Designing a minibinder for a DinB family protein

This site on a DinB family protein from the Bacteroidota/Chlorobiota group asks a binder to satisfy several kinds of chemistry at once. Its helices present aromatic rings and histidines, while its loops offer charged side chains, nonpolar patches and exposed backbone. Covering such a surface means burying the greasy parts without leaving polar groups stripped of water and short of partners.

Target sequence: MNNTLKAELWKQYGASLDMLENALVKCPDTLWDGEDKFWYNAYHCLFFTDYDLSTDPENFHPPEPYTMSEMDPSGIMPERTYSKEELISYLRHSREKARKLLARPIEELSIMRWNNQRRNYSMIEHLLHSMRHIQHHTGQLNMMLGRVDHDLPIWVSQTKIEL

Starting binder, 82 residues: MTPKERRQALIRRQVREVERLVREAARELGPRVTLKDMRAIQRDVAMEGFHAGLTRDEYQELEREALKVVKREIRENERRHQ

Computed backbone of the complex, before any changes:
């Protein structure tokens, strides 16, 4: 990892979060907890983004009001719908977590590994994998938005938020 | 095949994939394999189904069916190494 790659990763990872935020902001109230469960798709994405940005995934726990239901293999779902305002706040929390992670010295980032029970990635591969996950869910959310005659959210080529 | 029928087939495929992978982990790790190892496999394979387009309720169904497999396989592995 060098400083150029770090800046480029931030611009692209941040852009993926910006696009997700644009989808949340554009979602009408009738779609939020409708048949497609827009809110749940968004929440699942944010929960695992937060998990992905943890430097200690073994001991990960989300901030209030979120719970570990997404990690429970029994198929437990969240006990309630999370609001748009809650999930936008969770997204902003996750963006700051990503900024702090990528603000670390390149010497540290270059040797860091992200691993859990199933995966063991360099930070570069992990962030690319995590960004793909965010974009995948944002694509699904944009498809839901397109079905209700809303203008689709604006594409973001690079985040303008500073690292 | 209707879209719903395709999604139901995907659930069955992912349950079979959970079975295959947890058995592989049990063979590789023997008595060292843990419930946590198998649940991690379950979570990953179930999320593939959700990412491939399962509805929220179908994803929940997949998790529940896969958990039955995990519980069976961990018990079988424990019996095998008692």
């Amino acid at each position: 990892m060098n400083n150029t790659l770090k800046a480029e990763l931030w611009k692209q990872y941040g852009a993926s979060l910006d696009m997700l935020e644009n989808a949340l902001v554009k979602c009408p109230d009738t779609l939020w907890d409708g048949e497609d469960k827009f809110w749940y798709n968004a929440y699942h994405c944010l929960f695992f983004t937060d998990y992905d940005l943890s430097t200690d995934p073994e001991n990960f726990h989300p901030p209030e009001p979120y719970t570990m239901s997404e990690m429970d293999p029994s198929g437990i779902m969240p006990e309630r719908t999370y609001s748009k305002e809650e999930l936008i706040s969770y997204l902003r929390h996750s963006r700051e977590k990503a900024r702090k992670l990528l603000a670390r010295p390149i010497e540290e980032l270059s040797i860091m590994r992200w691993n859990n029970q199933r995966r063991n990635y360099s930070m570069i591969e992990h962030l690319l994998h995590s960004m793909r996950h965010i974009q995948h869910h944002t694509g699904q959310l944009n498809m839901m938005l397109g079905r209700v005659d809303h203008d689709l959210p604006i594409w973001v080529s690079q985040t303008k938020i500073e690292l | 095949m209707t879209p719903k029928e395709r999604r139901q087939a995907l659930i069955r495929r992912q349950v079979r994939e959970v079975e295959r992978l947890v058995r592989e982990a049990a063979r590789e790790l023997g008595p060292r394999v843990t419930l946590k190892d198998m649940r991690a496999i379950q979570r990953d394979v179930a999320m593939e189904g959700f990412h491939a387009g399962l509805t929220r309720d179908e994803y929940q169904e997949l998790e529940r069916e896969a958990l039955k497999v995990v519980k069976r396989e961990i018990r079988e592995n424990e019996r095998r190494h008692q």

All structures and outcomes here are computed rather than measured, and real binding may differ. Each step edits the running best binder, initially the starting design, and is compared with it.

1. Binder L67, in helix 3, rests against target loop residues P73 and S74. Is L to F at position 67 expected to make the binder less effective?

Prediction: No, far more effective. F67 meets the same two residues, while binder Q42 stops packing against target P73. A flat ring may cover the proline better in this setting. The variant becomes the running best.

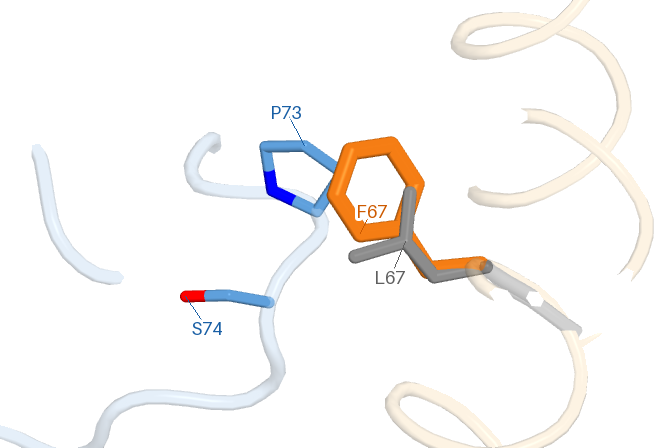
L to F at position 67, with the old side chain gray, the new one orange, and target P73 and S74 blue. Each close-up shows one of several predicted models, with close polar atoms joined by dashes; some don't hold up in repeat predictions, and the text doesn't count them.

2. Binder L21, in helix 1, has no lasting target contact; R39, in helix 2, touches target P73 and hydrogen-bonds to the backbone of target M71. Judge L to Q at position 21 with R to I at position 39: does predicted binding drop?

Prediction: No, it climbs sharply. Q21 hydrogen-bonds to target R118, I39 lies against target P73, and binder R43 takes over the backbone bond. The new polar contact, a better nonpolar match to proline, or both could be responsible. Both edits are carried forward.

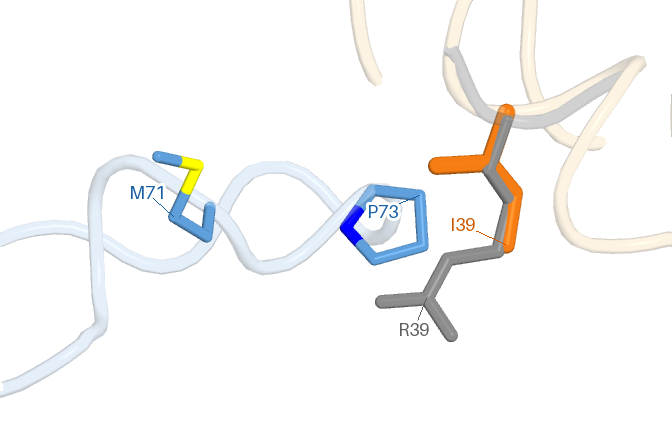
R to I at position 39, beside target M71 and P73.

3. Binder D44, in helix 2, forms salt bridges with target R118 and R119, and F67 covers target P73 and S74. Give a verdict on D to M at position 44 with F to I at position 67: tighter, looser or the same modelled binding?

Prediction: Far looser. The variant cannot be placed reliably on the target, so its contacts are unknown. Removing the acid that faces the arginines is a plausible cause, though the ring is lost too. Neither edit is kept.

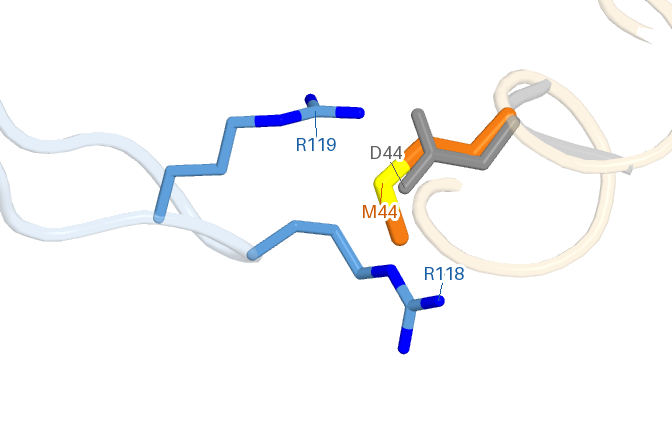
D to M at position 44, overlaid on the earlier design's pose, with target R118 and R119.

4. Binder K36, in helix 2, makes a salt bridge with target E58 and leans on target Q117. Is K to N at position 36 predicted to render the binder less effective?

Prediction: Yes, less effective. N36 only grazes target Q117, and the salt bridge is gone. This version of the binder probably benefits from lysine's reach and charge, and K36 stays.

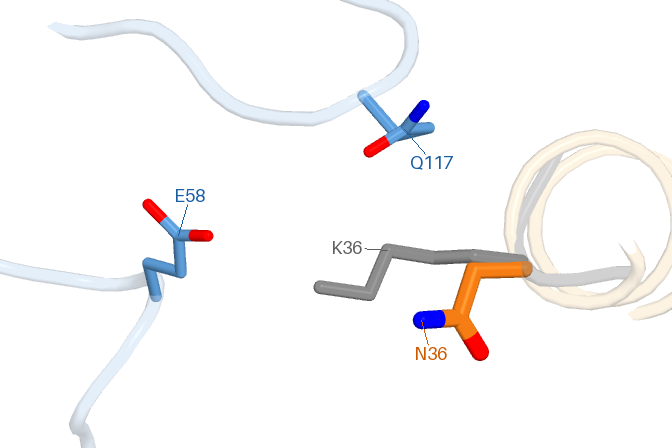
K to N at position 36, with target E58 and Q117.

5. Binder I41, in helix 2, sits against target R118, while Y59, in helix 3, brushes target Y40, H44 and M77. Judge I to K at position 41 with Y to F at position 59: does computed binding drop?

Prediction: Yes, steeply. No dependable bound arrangement emerges. A positive charge near the arginine or the loss of tyrosine's hydroxyl might be to blame, but the two cannot be separated. Both edits are set aside.

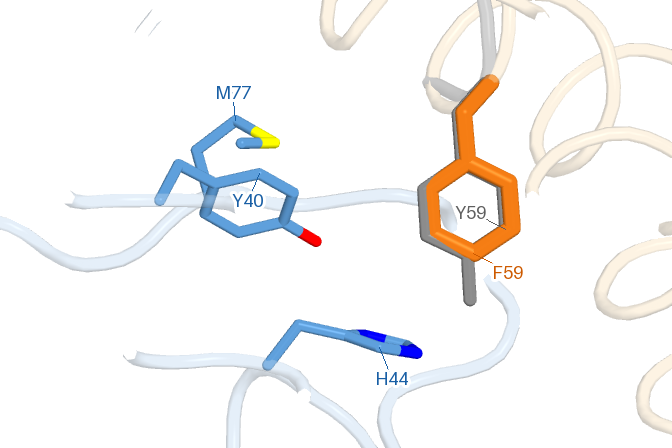
Y to F at position 59, with target Y40, H44 and M77.

6. In helix 3, binder R56 lies against target K37, Y40 and M77, close to the lysine's like charge, and E63 skims target D72, P73 and G75. Give a verdict on R to P at position 56 with E to K at position 63: is predicted binding tighter, looser or the same?

Prediction: Tighter. P56 keeps the packing without the charge, and K63 touches target G75 and hydrogen-bonds to the backbone of target E70. Binder Y59 settles onto target Y40 and H44, although binder R43 and Q60 lose bonds to the target backbone. Either edit may ease charge repulsion, and both join the running best.

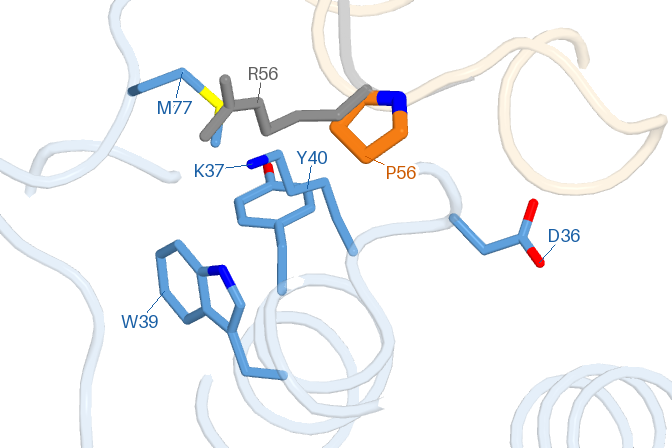
R to P at position 56, with target K37, Y40, M77 and their neighbours.

7. Binder K36 pairs with target E58, and M47, in helix 2, nestles against target H44 and F48. Is K to N at position 36 with M to Q at position 47 expected to make the binder less effective?

Prediction: No, about equally effective. Q47 reaches the same rings, perhaps because it resembles methionine in length. The salt bridge disappears, as does binder D37's hydrogen bond to target Q117. The contacts do not explain why the penalty of step 4 is absent. The running best stands.

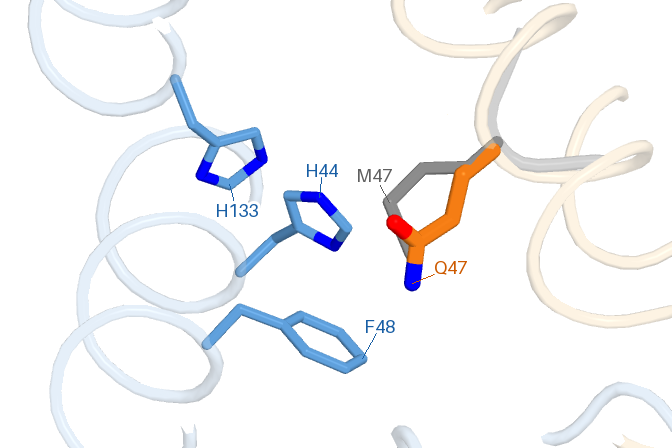
M to Q at position 47, with target H44, F48 and H133.

8. Binder D57, in helix 3, makes only glancing contact with target M77. Judge D to N at position 57: does modelled binding drop?

Prediction: No, it holds roughly steady. N57 is just as peripheral, which suggests that the charge here matters little. The edit is not kept.

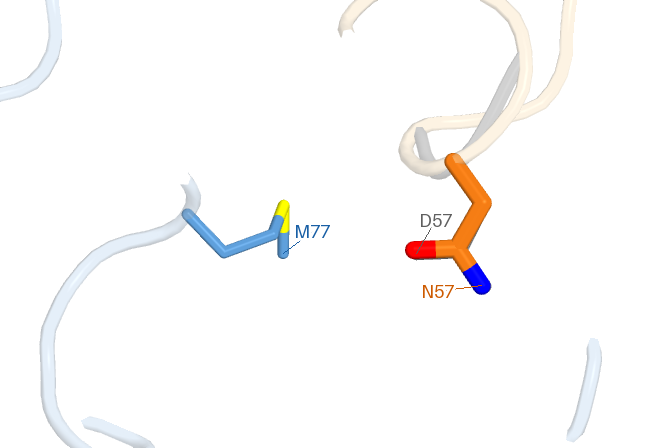
D to N at position 57, near target M77.

9. Binder D37, in helix 2, hydrogen-bonds to target Q117. Give a verdict on D to S at position 37: tighter, looser or the same predicted binding?

Prediction: About the same. S37 scarcely reaches target Q117, but binder K36 now rests against it. The hydrogen bond may be worth little in competition with water. D37 remains.

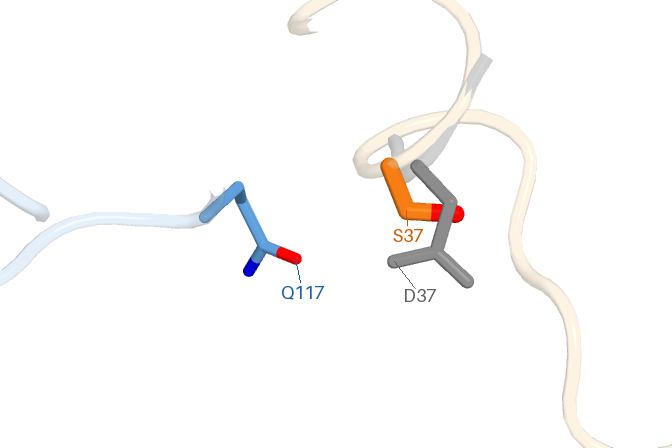
D to S at position 37, beside target Q117.

10. Binder D37 bonds to target Q117, and Y59 presses against target Y40 and H44. Is D to P at position 37 with Y to K at position 59 predicted to leave the binder less effective?

Prediction: Yes, far less effective. P37 only grazes target Q117, and K59 hardly reaches target Y40 and N41. Binder F50 also loses contact with target N41, and binder H51 its backbone hydrogen bond to target Q140. Lost aromatic packing, a proline disturbing helix 2, or both could explain this. Neither edit is kept.

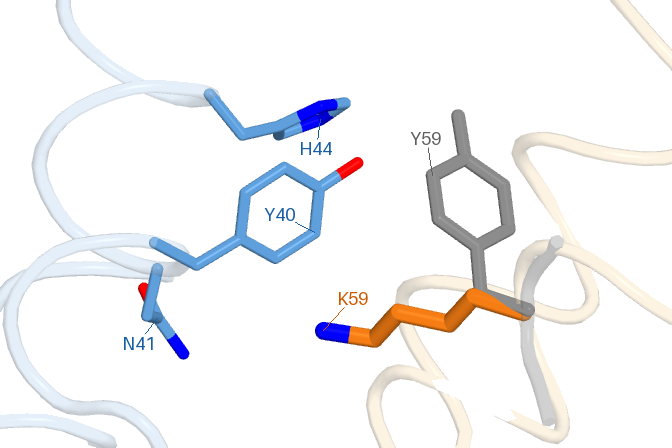
Y to K at position 59, with target Y40, N41 and H44.

11. Binder K36 pairs with target E58, while R64, in helix 3, touches target G75 and hydrogen-bonds to its backbone. Judge K to N at position 36 with R to H at position 64: does computed binding drop?

Prediction: No, it stays about level. N36 again lacks the salt bridge, and H64 bonds to the backbone of target S74 instead. One backbone bond may stand in for the other. The running best is unchanged.

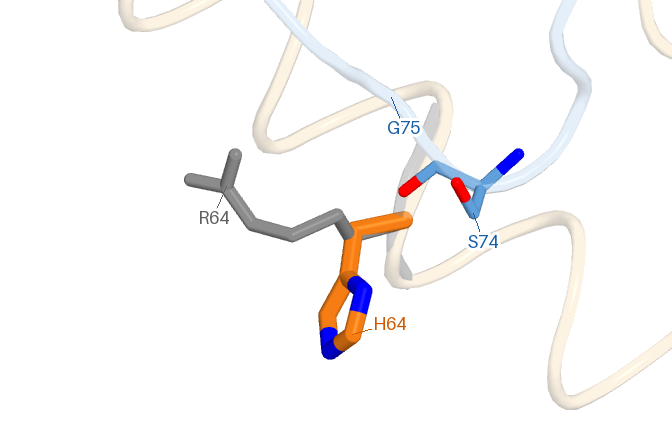
R to H at position 64, with target S74 and G75.

12. Binder T34, in a loop, brushes target Q117, and F67 covers target P73 and S74. Give a verdict on T to H at position 34 with F to L at position 67: is modelled binding tighter, looser or the same?

Prediction: About the same. H34 finds no stable partner, and L67 touches the same pair as the ring. This reverses step 1 without a matching loss, which the contacts do not explain; the ring's value may depend on the rest of the sequence. Neither edit is adopted.

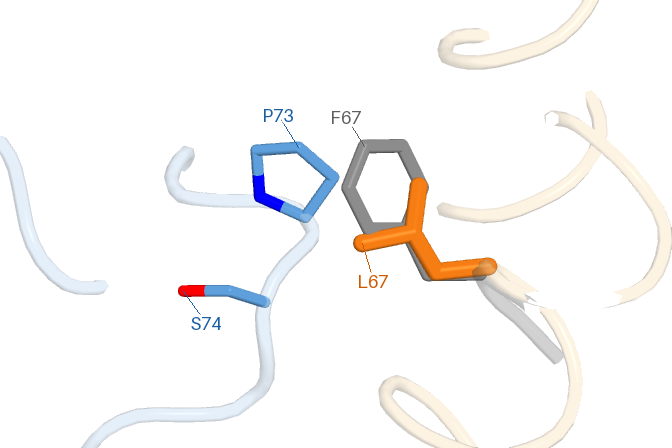
F to L at position 67, with target P73 and S74.

13. In helix 2, binder I41 contacts target R118, and R43 lies along target F48 and M71. Is I to V at position 41 with R to L at position 43 expected to make the binder less effective?

Prediction: No, about as effective. V41 still meets target R118, while L43 keeps only target M71. Binder F67 slips off target S74, and binder K36 gains contact with target Q117. Shorter nonpolar side chains seem to supply enough packing, but the running best stays.

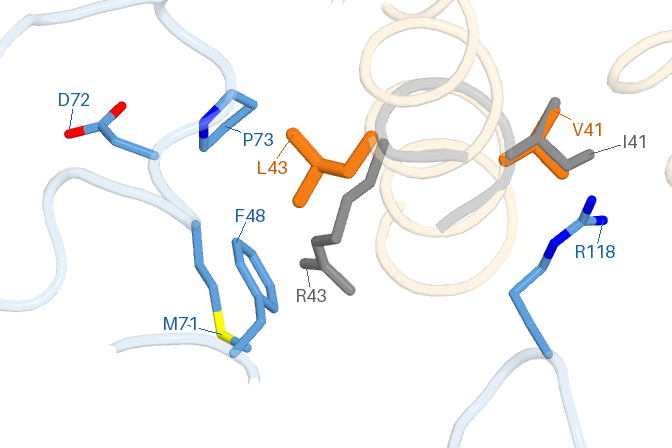
R to L at position 43 and I to V at position 41, with target F48, M71, D72, P73 and R118.

14. Binder D44 bridges target R118 and R119, and F67 rests on target P73 and S74. Judge D to E at position 44 with F to W at position 67: does predicted binding drop?

Prediction: No, it is essentially steady. E44 keeps the salt bridges and W67 the loop contacts. Both positions appear to have room for a larger side chain of similar chemistry. Neither edit is carried forward.

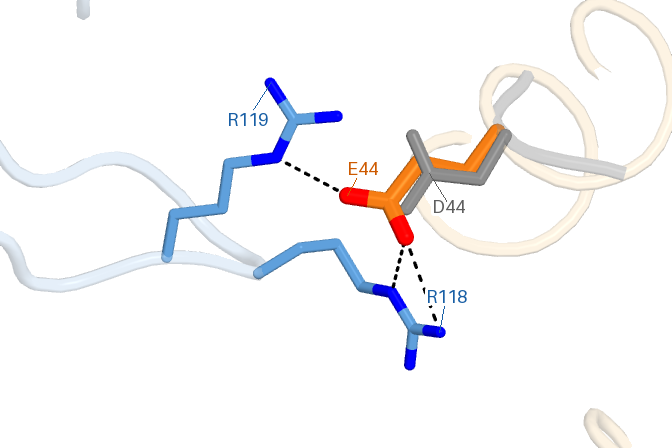
D to E at position 44, with target R118 and R119.

15. Binder Q21 now only skims target R118, and R32, in a binder loop, has no persistent target contact. Give a verdict on Q to E at position 21 with R to A at position 32: tighter, looser or the same computed binding?

Prediction: Much the same. E21 forms a salt bridge with target R118, while binder D37 loses its bond to target Q117. The new pairing may only repay the cost of shedding water. The running best stands.

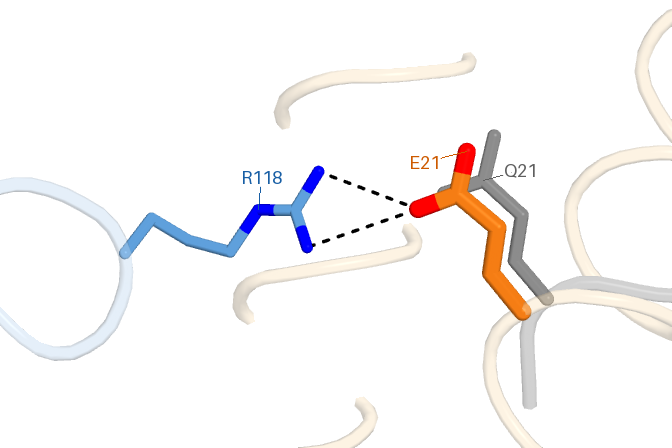
Q to E at position 21, beside target R118.

16. Binder I41 leans on target R118, and P56 on target K37, Y40 and M77. Is I to R at position 41 with P to A at position 56 predicted to render the binder less effective?

Prediction: No, about equally effective. R41 packs against target R118 despite their like charges, while binder D44 loses its packing there. A56 retains proline's contacts, so the ring seems dispensable. Positive charge at position 41 now looks an incomplete explanation for step 5. Neither edit is kept.

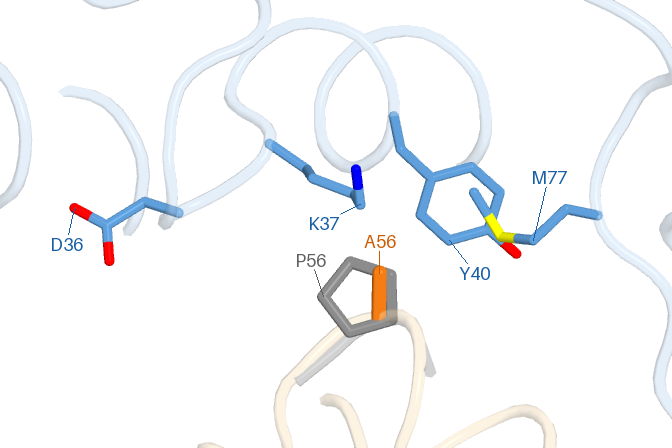
P to A at position 56, with target D36, K37, Y40 and M77.

17. Binder K36 pairs with target E58, and D44 with target R118 and R119. Judge K to N at position 36 with D to E at position 44: does modelled binding drop?

Prediction: No, it holds about steady. N36 gives up its salt bridge and binder F50 leaves target N41, but E44 still engages both arginines. The link to target E58 appears optional in this setting. The running best is unchanged.

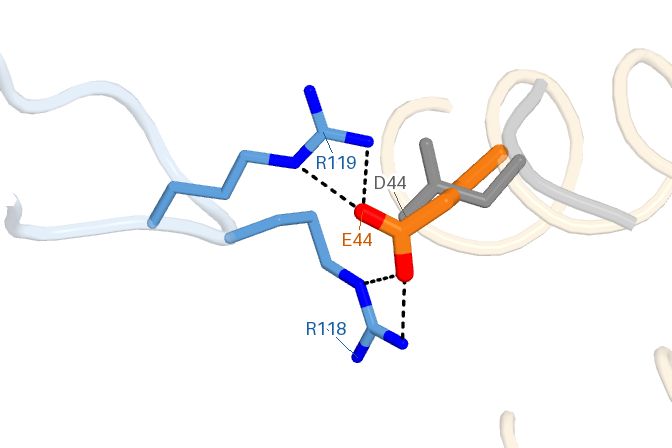
D to E at position 44, facing target R118 and R119.

The best design overall comes from step 6 and is predicted to bind far better than the start. It carries L to Q at position 21, R to I at position 39, R to P at position 56, E to K at position 63 and L to F at position 67.

Final sequence: MTPKERRQALIRRQVREVERQVREAARELGPRVTLKDMIAIQRDVAMEGFHAGLTPDEYQELKREAFKVVKREIRENERRHQ

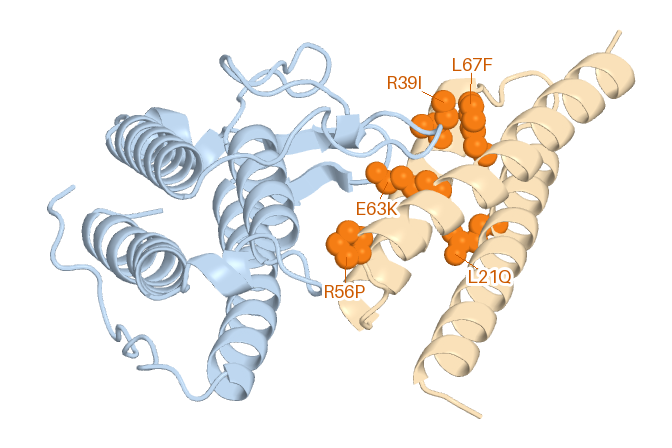
The whole final complex, with the target pale blue, the binder pale orange, and side chains that differ from the start as orange spheres.

The predictions favor an interface carried by binder helices 2 and 3. They favor an acid, D or E, at position 44 facing target R118 and R119, and tyrosine at position 59 against target Y40 and H44. Every variant lacking either fares far worse, though each also carries a second edit. Binder F50 and H51 contact the target's histidine-bearing helices, but are never varied.

Along the target loop from E70 to M77, the favored design places nonpolar I39 and aromatic F67 against target P73, with binder Q42, Q60, K63 and R64 bonding to the backbone. Tryptophan or leucine also serves at position 67 in later paired edits. Elsewhere, the predictions favor a small, uncharged residue at position 56 beside target K37, and Q or E at position 21 near target R118, again on paired evidence. Lysine is the safer choice at position 36, although its advantage appears only in an earlier design.

Binder positions 37, 41, 43, 47, 57 and 64 each tolerate some substitution. The predictions argue against removing the acid at position 44, replacing the tyrosine at position 59, or assuming that an extra salt bridge will strengthen binding by itself.